# Mutating an antibody Fv against a Bacteroidales helicase-associated domain-containing protein

The target is a helicase-associated domain-containing protein from Bacteroidales.

Target sequence: MTQDEKWMLKYNEVVVFIETNHRNPSRHRLEEHDMLNWVKANRKVMNAGKMRPERVEAFGRLMALMEEYKRKNQYE

Starting Fv, with heavy and light chains each numbered sequentially: VH: EVQLVQSGAEVKKPGESLKISCKGSGYYFSHYFIAWVRQMPGKGLEWMGMILPGVGFIYYSPSFQGQVTISADKSITTAYLQWSSLKASDTAMYYCARAGKDGGAALQYWGQGTLVTVSS VL: DIVMTQTPLSSPVTLGQPASISCRSSQSLVSSDGNSYLSWLQQRPGQPPRLLIYKASNRASGVPDRFSGSGAGTDFTLKISRVEAEDVGVYYCMQSLELPWTFGGGTKVEIK

A model of the two together, with the target as the first chain:
């Protein structure tokens, strides 16, 4: 499996999680830390302007989706 | 249909402030990057920077960092470009452009442009 | 920053004849997905730019098939198979592999 395929699988995992559960992954749930760490790592790459162009819009849309749920899901 | 409609032409004096706008419609504004592009009279295109309105992520080209402010207001689906103190060298056409659906890498939709003239 | 160099600066063309515009980047525009992140834009006199080609060879929606893009890596070509009067304008290449995105200097196509 290529790096691009692995990236897209993780991206889809995070998106499906949010859409299915109607909330962001929680730092208070150990099984959800892998998704949060993946998001944090990619956010650093995007903020540095180093994210590959094939990923930039998808990740940007994920970040916008997560922002929409940020205040709604303070307690889970 | 995707549309980007920019504010009208501006005639200003050096030292004045200015904020020009780019209103997007026909798509989910928060999810797409909006870039600003400068074209000085008789010159080519210069990429100034971009914003992702849903997150407020902004990237400035180094040539424009500290020279302008890029912002957006999601509630009215509008992106902005602003100067705190205009110079005569800011005289140019300014375009906003939105990335296409196929991966953010191409500027598919363009505003009509805003001509800014700064003269003493 | 990635430098984009276009040639020629001006391309006078007889109506109905082909035109060919070159764009060269200072480093490879190939990303890990195998695509080259190079776009071609057309700017007709007095108009905003218009996307013609993205990812080196894909025509944007509504662009006539007389426009074609080719090349990969560092060398790219925009071809107009038979120039029409409406094709007069300035053509720009743009790289979007890495920030800041950068444009070529432009090539003016005009009817002689």
């Amino acid at each position: 499996m290529t790096q691009d395929e692995k990236w897209m699988l993780k991206y889809n995992e995070v998106v499906v999680f949010i859409e299915t559960n109607h909330r962001n992954p929680s730092r208070h749930r150990l099984e959800e830390h892998d998704m949060l760490n993946w998001v944090k790592a990619n956010r650093k790459v995007m903020n540095a302007g180093k994210m590959r162009p094939e990923r930039v819009e998808a990740f940007g849309r994920l970040m916008a989706l997560m922002e929409e749920y940020k205040r709604k899901n303070q307690y889970e | 249909e995707v549309q980007l409609v920019q504010s009208g032409a501006e005639v200003k004096k050096p030292g004045e402030s200015l904020k020009i706008s780019c209103k997007g419609s026909g798509y989910y504004f928060s999810h797409y990057f909006i870039a600003w592009v400068r074209q000085m009279p008789g010159k080519g295109l210069e990429w100034m920077g971009m914003i992702l309105p849903g997150v407020g992520f902004i990237y400035y080209s180094p040539s424009f960092q500290g020279q302008v402010t890029i912002s957006a207001d999601k509630s009215i689906t509008t992106a902005y470009l602003q100067w705190s103190s205009l110079k005569a060298s800011d005289t140019a056409m300014y375009y906003c452009a939105r990335a296409g659906k196929d991966g953010g890498a191409a500027l598919q939709y363009w505003g009509q442009g805003t001509l800014v003239t700064v003269s003493s | 920053d990635i430098v984009m160099t276009q040639t020629p600066l001006s391309s006078p063309v007889t109506l109905g004849q082909p035109a060919s515009i070159s764009c060269r980047s200072s480093q490879s525009l190939v990303s890990s997905d195998g695509n080259s992140y190079l776009s071609w834009l057309q700017q007709r006199p007095g108009q905003p730019p218009r996307l013609l080609i993205y990812k080196a060879s894909n025509r944007a929606s509504g662009v006539p098939d007389r426009f074609s893009g080719s090349g990969a890596g560092t060398d790219f070509t925009l071809k107009i198979s038979r120039v029409e009067a409406e094709d007069v304008g300035v053509y720009y290449c743009m790289q979007s592999l890495e920030l800041p995105w950068t444009f070529g200097g432009g090539t003016k196509v005009e009817i002689k």

Every structure and outcome here comes from a computational prediction, and none has been measured at the bench.

## Step 1: heavy F57M

Heavy Phe57, in CDR-H2, rests against target Met46 and Asn47. Applied to this binder, F57M yields a tighter predicted complex and becomes the current lead.

Methionine keeps both contacts and also reaches target Met63, although heavy Gly104 loses its backbone hydrogen bond to target Glu57. A flexible nonpolar chain may fit between the two target methionines better than a rigid ring.

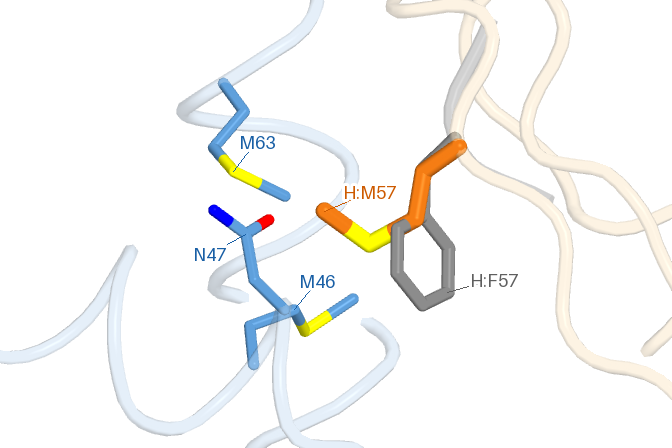
Heavy F57M beside target Met46, Asn47 and Met63, with the old side chain gray, the new one orange and the target's residues blue. These views use one predicted model apiece and draw its polar contacts as dashes; the description keeps to bonds found in a majority of the models.

## Step 2: light Y37T

Light Tyr37, in CDR-L1, lies against target Pro53 and Glu54. Built into the current lead, Y37T greatly loosens predicted binding.

The variant cannot be placed reliably on the target, so there are no new contacts to read. Aromatic rings often stack well on proline, and threonine is probably too short to replace that surface.

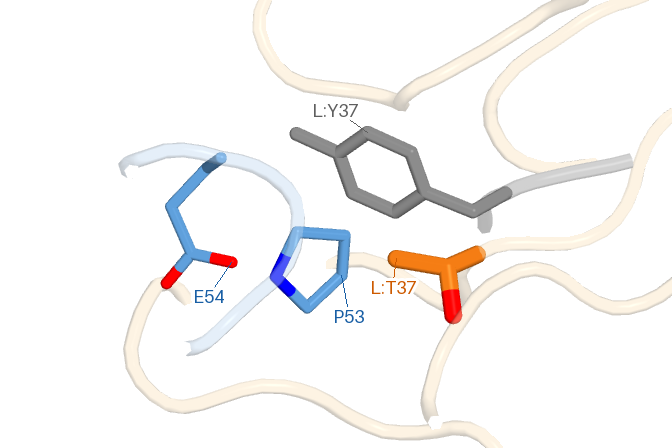
Light Y37T with target Pro53 and Glu54.

## Step 3: heavy K101W

Heavy Lys101, in CDR-H3, hydrogen-bonds through its backbone to target Arg61. In a word, the predicted effect of K101W is neutral, and lysine stays.

Tryptophan lacks that bond and only grazes target Glu57. Its large ring apparently finds little surface to cover.

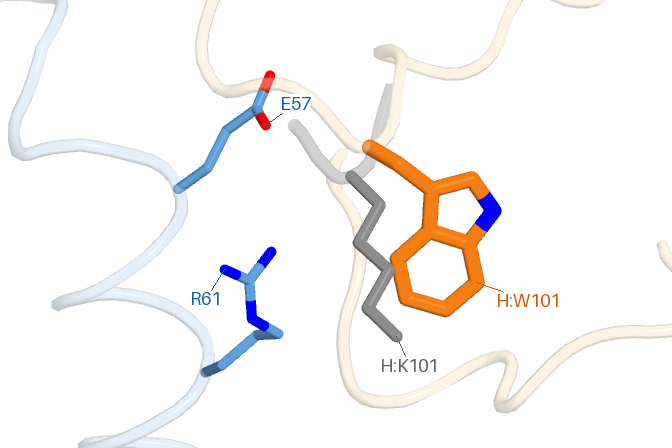
Heavy K101W with target Glu57 and Arg61.

## Step 4: light Y37M

Y37M replaces the light-chain ring on target Pro53 and Glu54 with methionine. The verdict on predicted binding: much worse than the current lead.

No dependable binding geometry emerges. Methionine is longer and more hydrophobic than threonine, so those properties alone seem unable to substitute for a flat ring.

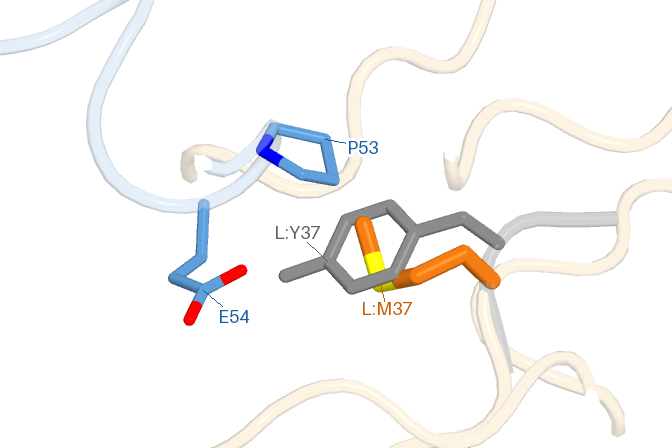
Light Y37M with target Pro53 and Glu54.

## Step 5: light Y37V

Y37V puts a small, branched side chain where light Tyr37 meets target Pro53 and Glu54. It yields a binder predicted to be far looser than the current lead.

Its position on the target is again uncertain. Valine resembles threonine without the hydroxyl, which suggests that the missing ring is the shared problem.

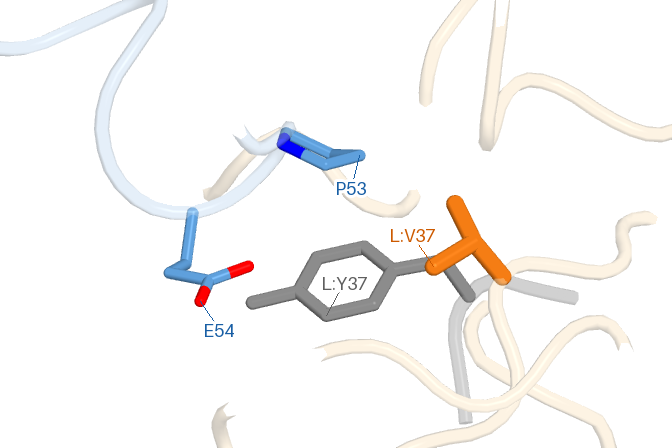
Light Y37V with target Pro53 and Glu54.

## Step 6: light D33R

Light Asp33, in CDR-L1, touches target Glu54, bringing two negative charges together. Introduced into the current lead, the charge reversal D33R sharply weakens modelled binding.

There is no trustworthy structure to explain why. Arginine may be too bulky, or aspartate may help shape the loop. Nearby like charges do not guarantee that reversing one will help.

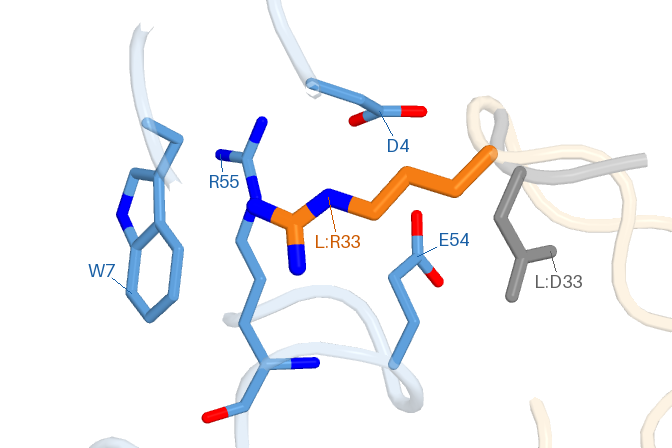
Light D33R, overlaid on the earlier design's pose, with target Asp4, Trp7, Glu54 and Arg55.

## Step 7: heavy H31I

In the current lead, heavy His31 of CDR-H1 sits against target Arg61 and Ala64 and hydrogen-bonds to Glu68. Summed up briefly, the prediction for H31I is much worse.

The complex is too uncertain to assign contacts. Isoleucine's side chain cannot form hydrogen bonds and plausibly suits these charged neighbours poorly.

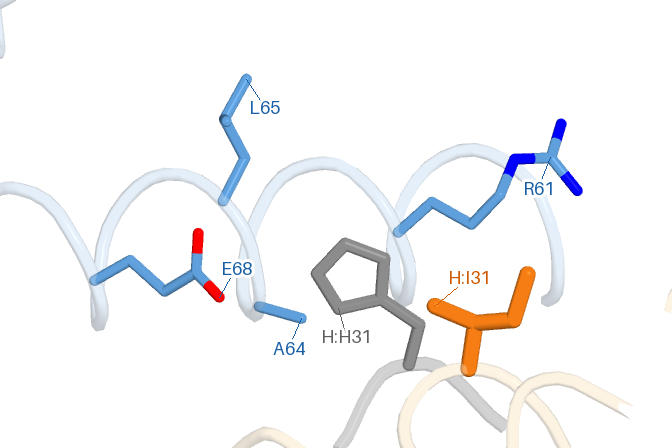
Heavy H31I with target Arg61, Ala64, Leu65 and Glu68.

## Step 8: light S31M

Light Ser31, in CDR-L1, touches target Pro53 and hydrogen-bonds to Glu54. The computed binding verdict on S31M: greatly worsened.

The variant settles into no reliable arrangement. Methionine removes the hydroxyl and adds bulk, and either change could be responsible.

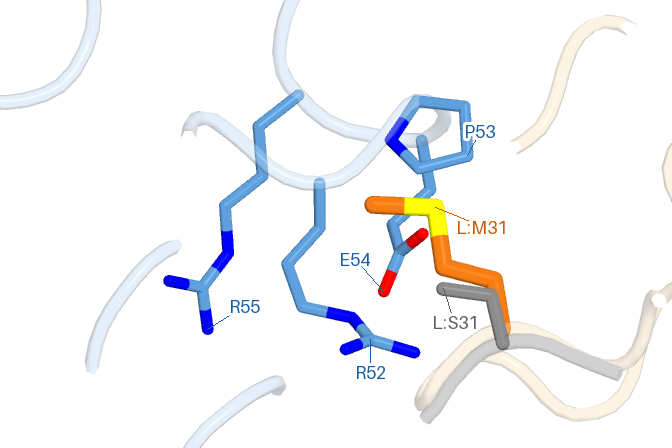
Light S31M, overlaid on the earlier design's pose, with target Arg52, Pro53, Glu54 and Arg55.

## Step 9: light L97Y

Light Leu97, in CDR-L3, contacts target Pro53. L97Y yields a binder predicted to be much tighter, and it joins heavy F57M in the current lead.

Tyrosine touches the same proline, so the contacts alone do not explain the size of the gain. Its ring may offer a better-matched surface or support the neighbouring loops.

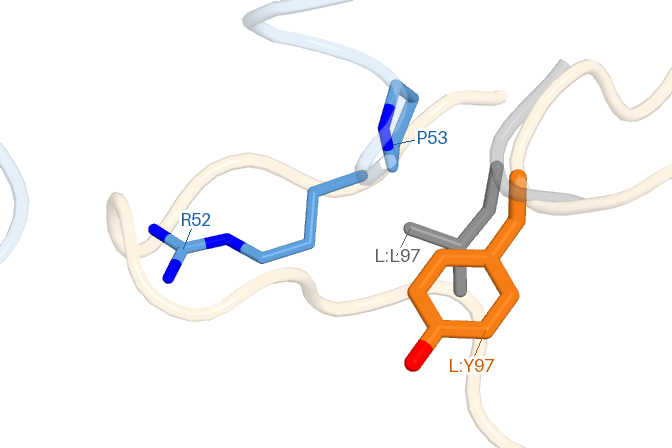
Light L97Y with target Arg52 and Pro53.

## Step 10: light S31I

Light Ser31 still touches target Pro53 and hydrogen-bonds to Glu54. Placed in the current lead, S31I loosens predicted binding by a wide margin.

Isoleucine presses on target Glu54 without the hydrogen bond. Light Ser32 also loses its bond to target Arg52, and light Asp33 loses contact with target Glu54. The branched side chain seems to disturb how the loop sits.

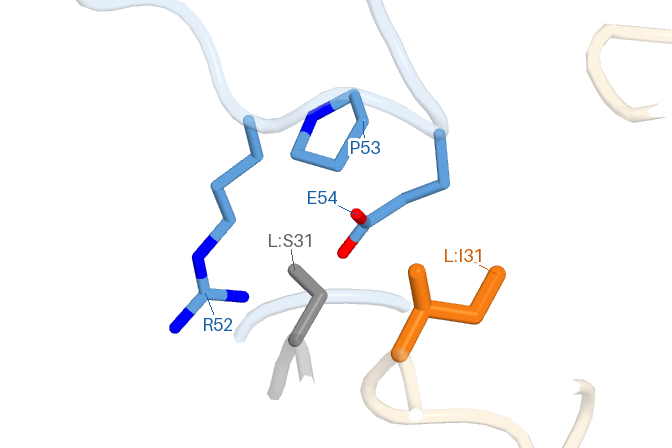
Light S31I with target Arg52, Pro53 and Glu54.

## Step 11: heavy A105W

Heavy Ala105, in CDR-H3, makes a backbone hydrogen bond to target Glu57. In short, A105W is predicted to be far worse than the current lead.

Tryptophan lies across target Pro53, Val56 and Glu57 and hydrogen-bonds to the Pro53 backbone. Heavy Asp102 gains a salt bridge to target Arg61 but approaches the like-charged Glu57. Meanwhile, heavy Gly103 loses its backbone bond to target Glu57, heavy Tyr59 leaves target Gly49, and light Ser31 leaves target Pro53. The bulky ring probably gains its contacts at the expense of the wider fit.

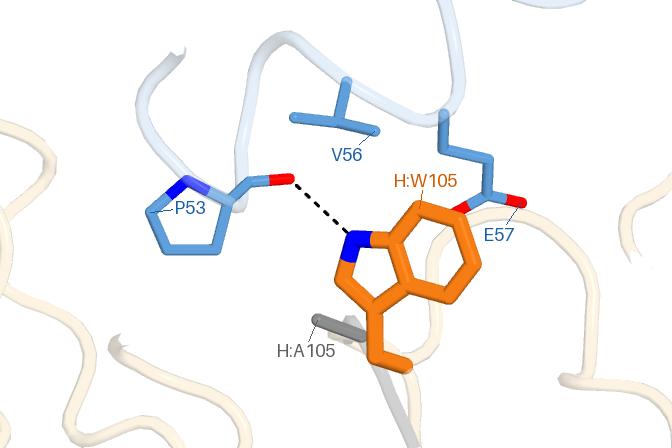
Heavy A105W with target Pro53, Val56 and Glu57.

## Step 12: light S31Y

S31Y exchanges light Ser31, which meets target Pro53 and Glu54, for a larger hydroxyl-bearing residue. The verdict on expected binding: much weaker.

No credible docking results. A hydroxyl alone appears insufficient, and the three replacements together suggest that serine's small size matters.

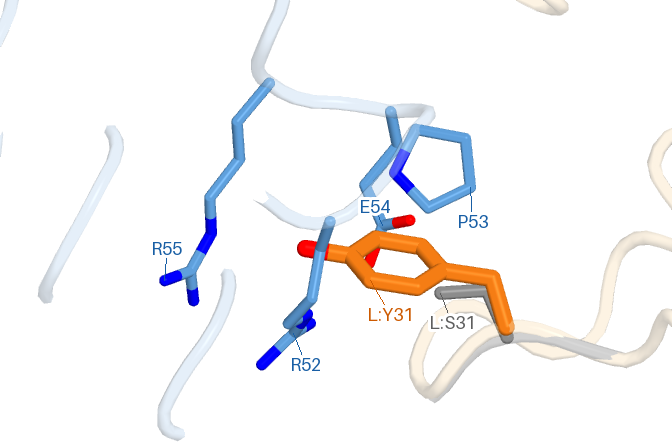
Light S31Y, overlaid on the earlier design's pose, with target Arg52, Pro53, Glu54 and Arg55.

## Step 13: heavy K101Y

In the current lead, heavy Lys101 only brushes target Glu57 and Arg61. K101Y yields a binder predicted to be roughly equivalent, and it is not carried forward.

Tyrosine bonds to target Glu57 through its backbone. As with tryptophan, the side chain's identity seems to matter little.

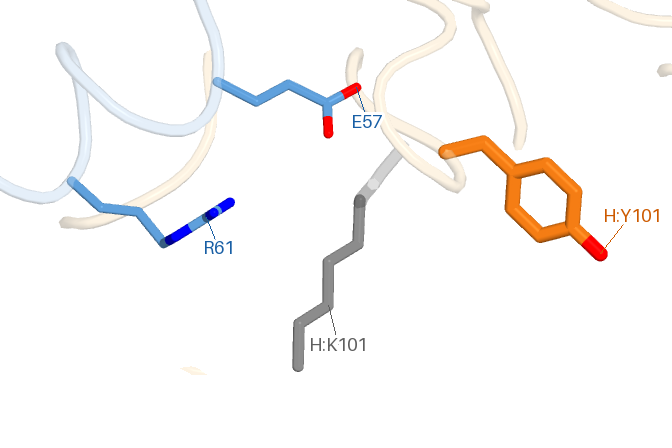
Heavy K101Y with target Glu57 and Arg61.

## Step 14: heavy A99L

Heavy Ala99, in CDR-H3, scarcely reaches target Glu57. Engineered into the current lead, A99L tightens predicted binding and is kept.

Leucine makes only glancing contact with target Val56 and Glu57. Heavy Ala105 now rests on target Pro53, while light Tyr97 no longer does. Direct contacts explain little here; leucine may fill space at the loop's base and adjust its position.

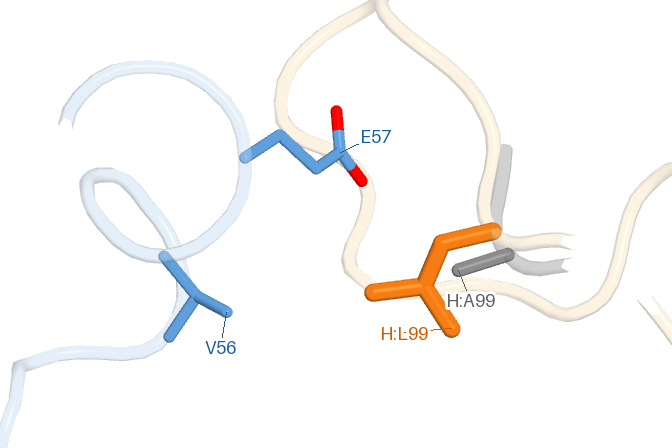
Heavy A99L with target Val56 and Glu57.

## Step 15: light Y37F

Y37F removes the hydroxyl from light Tyr37, which lies on target Pro53 and Glu54. The prediction, in a word, is neutral, so the current lead keeps tyrosine.

Phenylalanine preserves both contacts, although heavy Ala105 loses its packing against target Pro53. Set beside threonine, methionine and valine, this result points to the aromatic ring as the important feature.

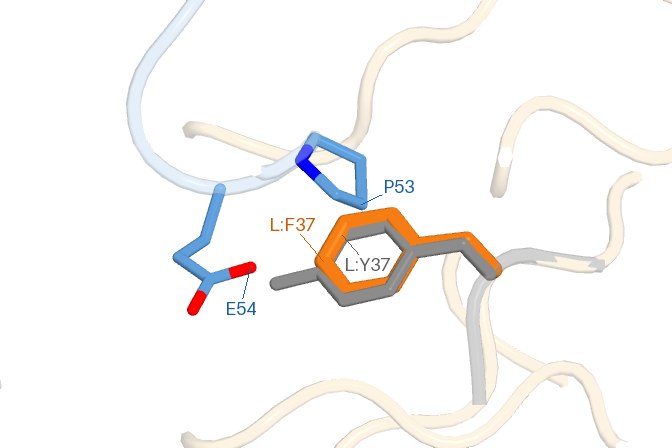
Light Y37F with target Pro53 and Glu54.

## The final design and what the target wants

The best design carries heavy F57M/A99L and light L97Y. It is predicted to bind far better than the start, with a confidently modelled interface.

Final sequence: VH: EVQLVQSGAEVKKPGESLKISCKGSGYYFSHYFIAWVRQMPGKGLEWMGMILPGVGMIYYSPSFQGQVTISADKSITTAYLQWSSLKASDTAMYYCARLGKDGGAALQYWGQGTLVTVSS VL: DIVMTQTPLSSPVTLGQPASISCRSSQSLVSSDGNSYLSWLQQRPGQPPRLLIYKASNRASGVPDRFSGSGAGTDFTLKISRVEAEDVGVYYCMQSYELPWTFGGGTKVEIK

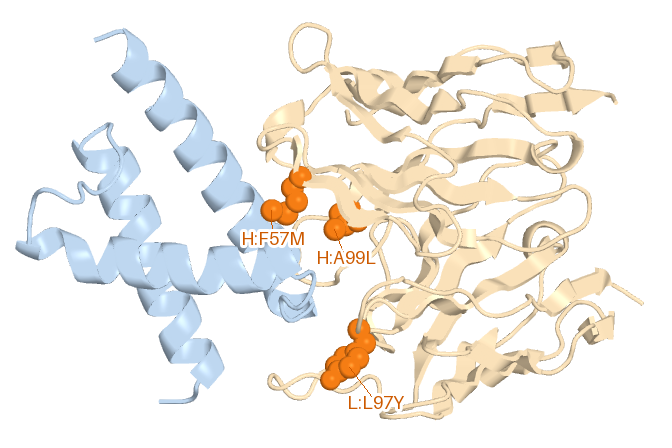
The final complex, with the target pale blue, the binder pale orange and the side chains that differ from the start as orange spheres.

Around target Pro53 and Glu54, the predictions favor an aromatic ring at light 37, a small hydrogen-bonding serine at light 31, and aspartate over arginine at light 33. They also favor tyrosine at light 97 and leucine at heavy 99, perhaps for shaping the loops, since neither packs substantially on the target in the final model.

Elsewhere, they prefer flexible methionine at heavy 57, against target Met46, Asn47 and Met63, and polar histidine at heavy 31, bonded to target Glu68. CDR-H3 holds target Glu57 through backbone hydrogen bonds, with alanine preferred to tryptophan at heavy 105, while heavy 101 accepts large aromatics without benefit.

The changes to avoid, by these predictions, are removing the ring at light 37, enlarging light 31, and introducing arginine at light 33, isoleucine at heavy 31 or tryptophan at heavy 105.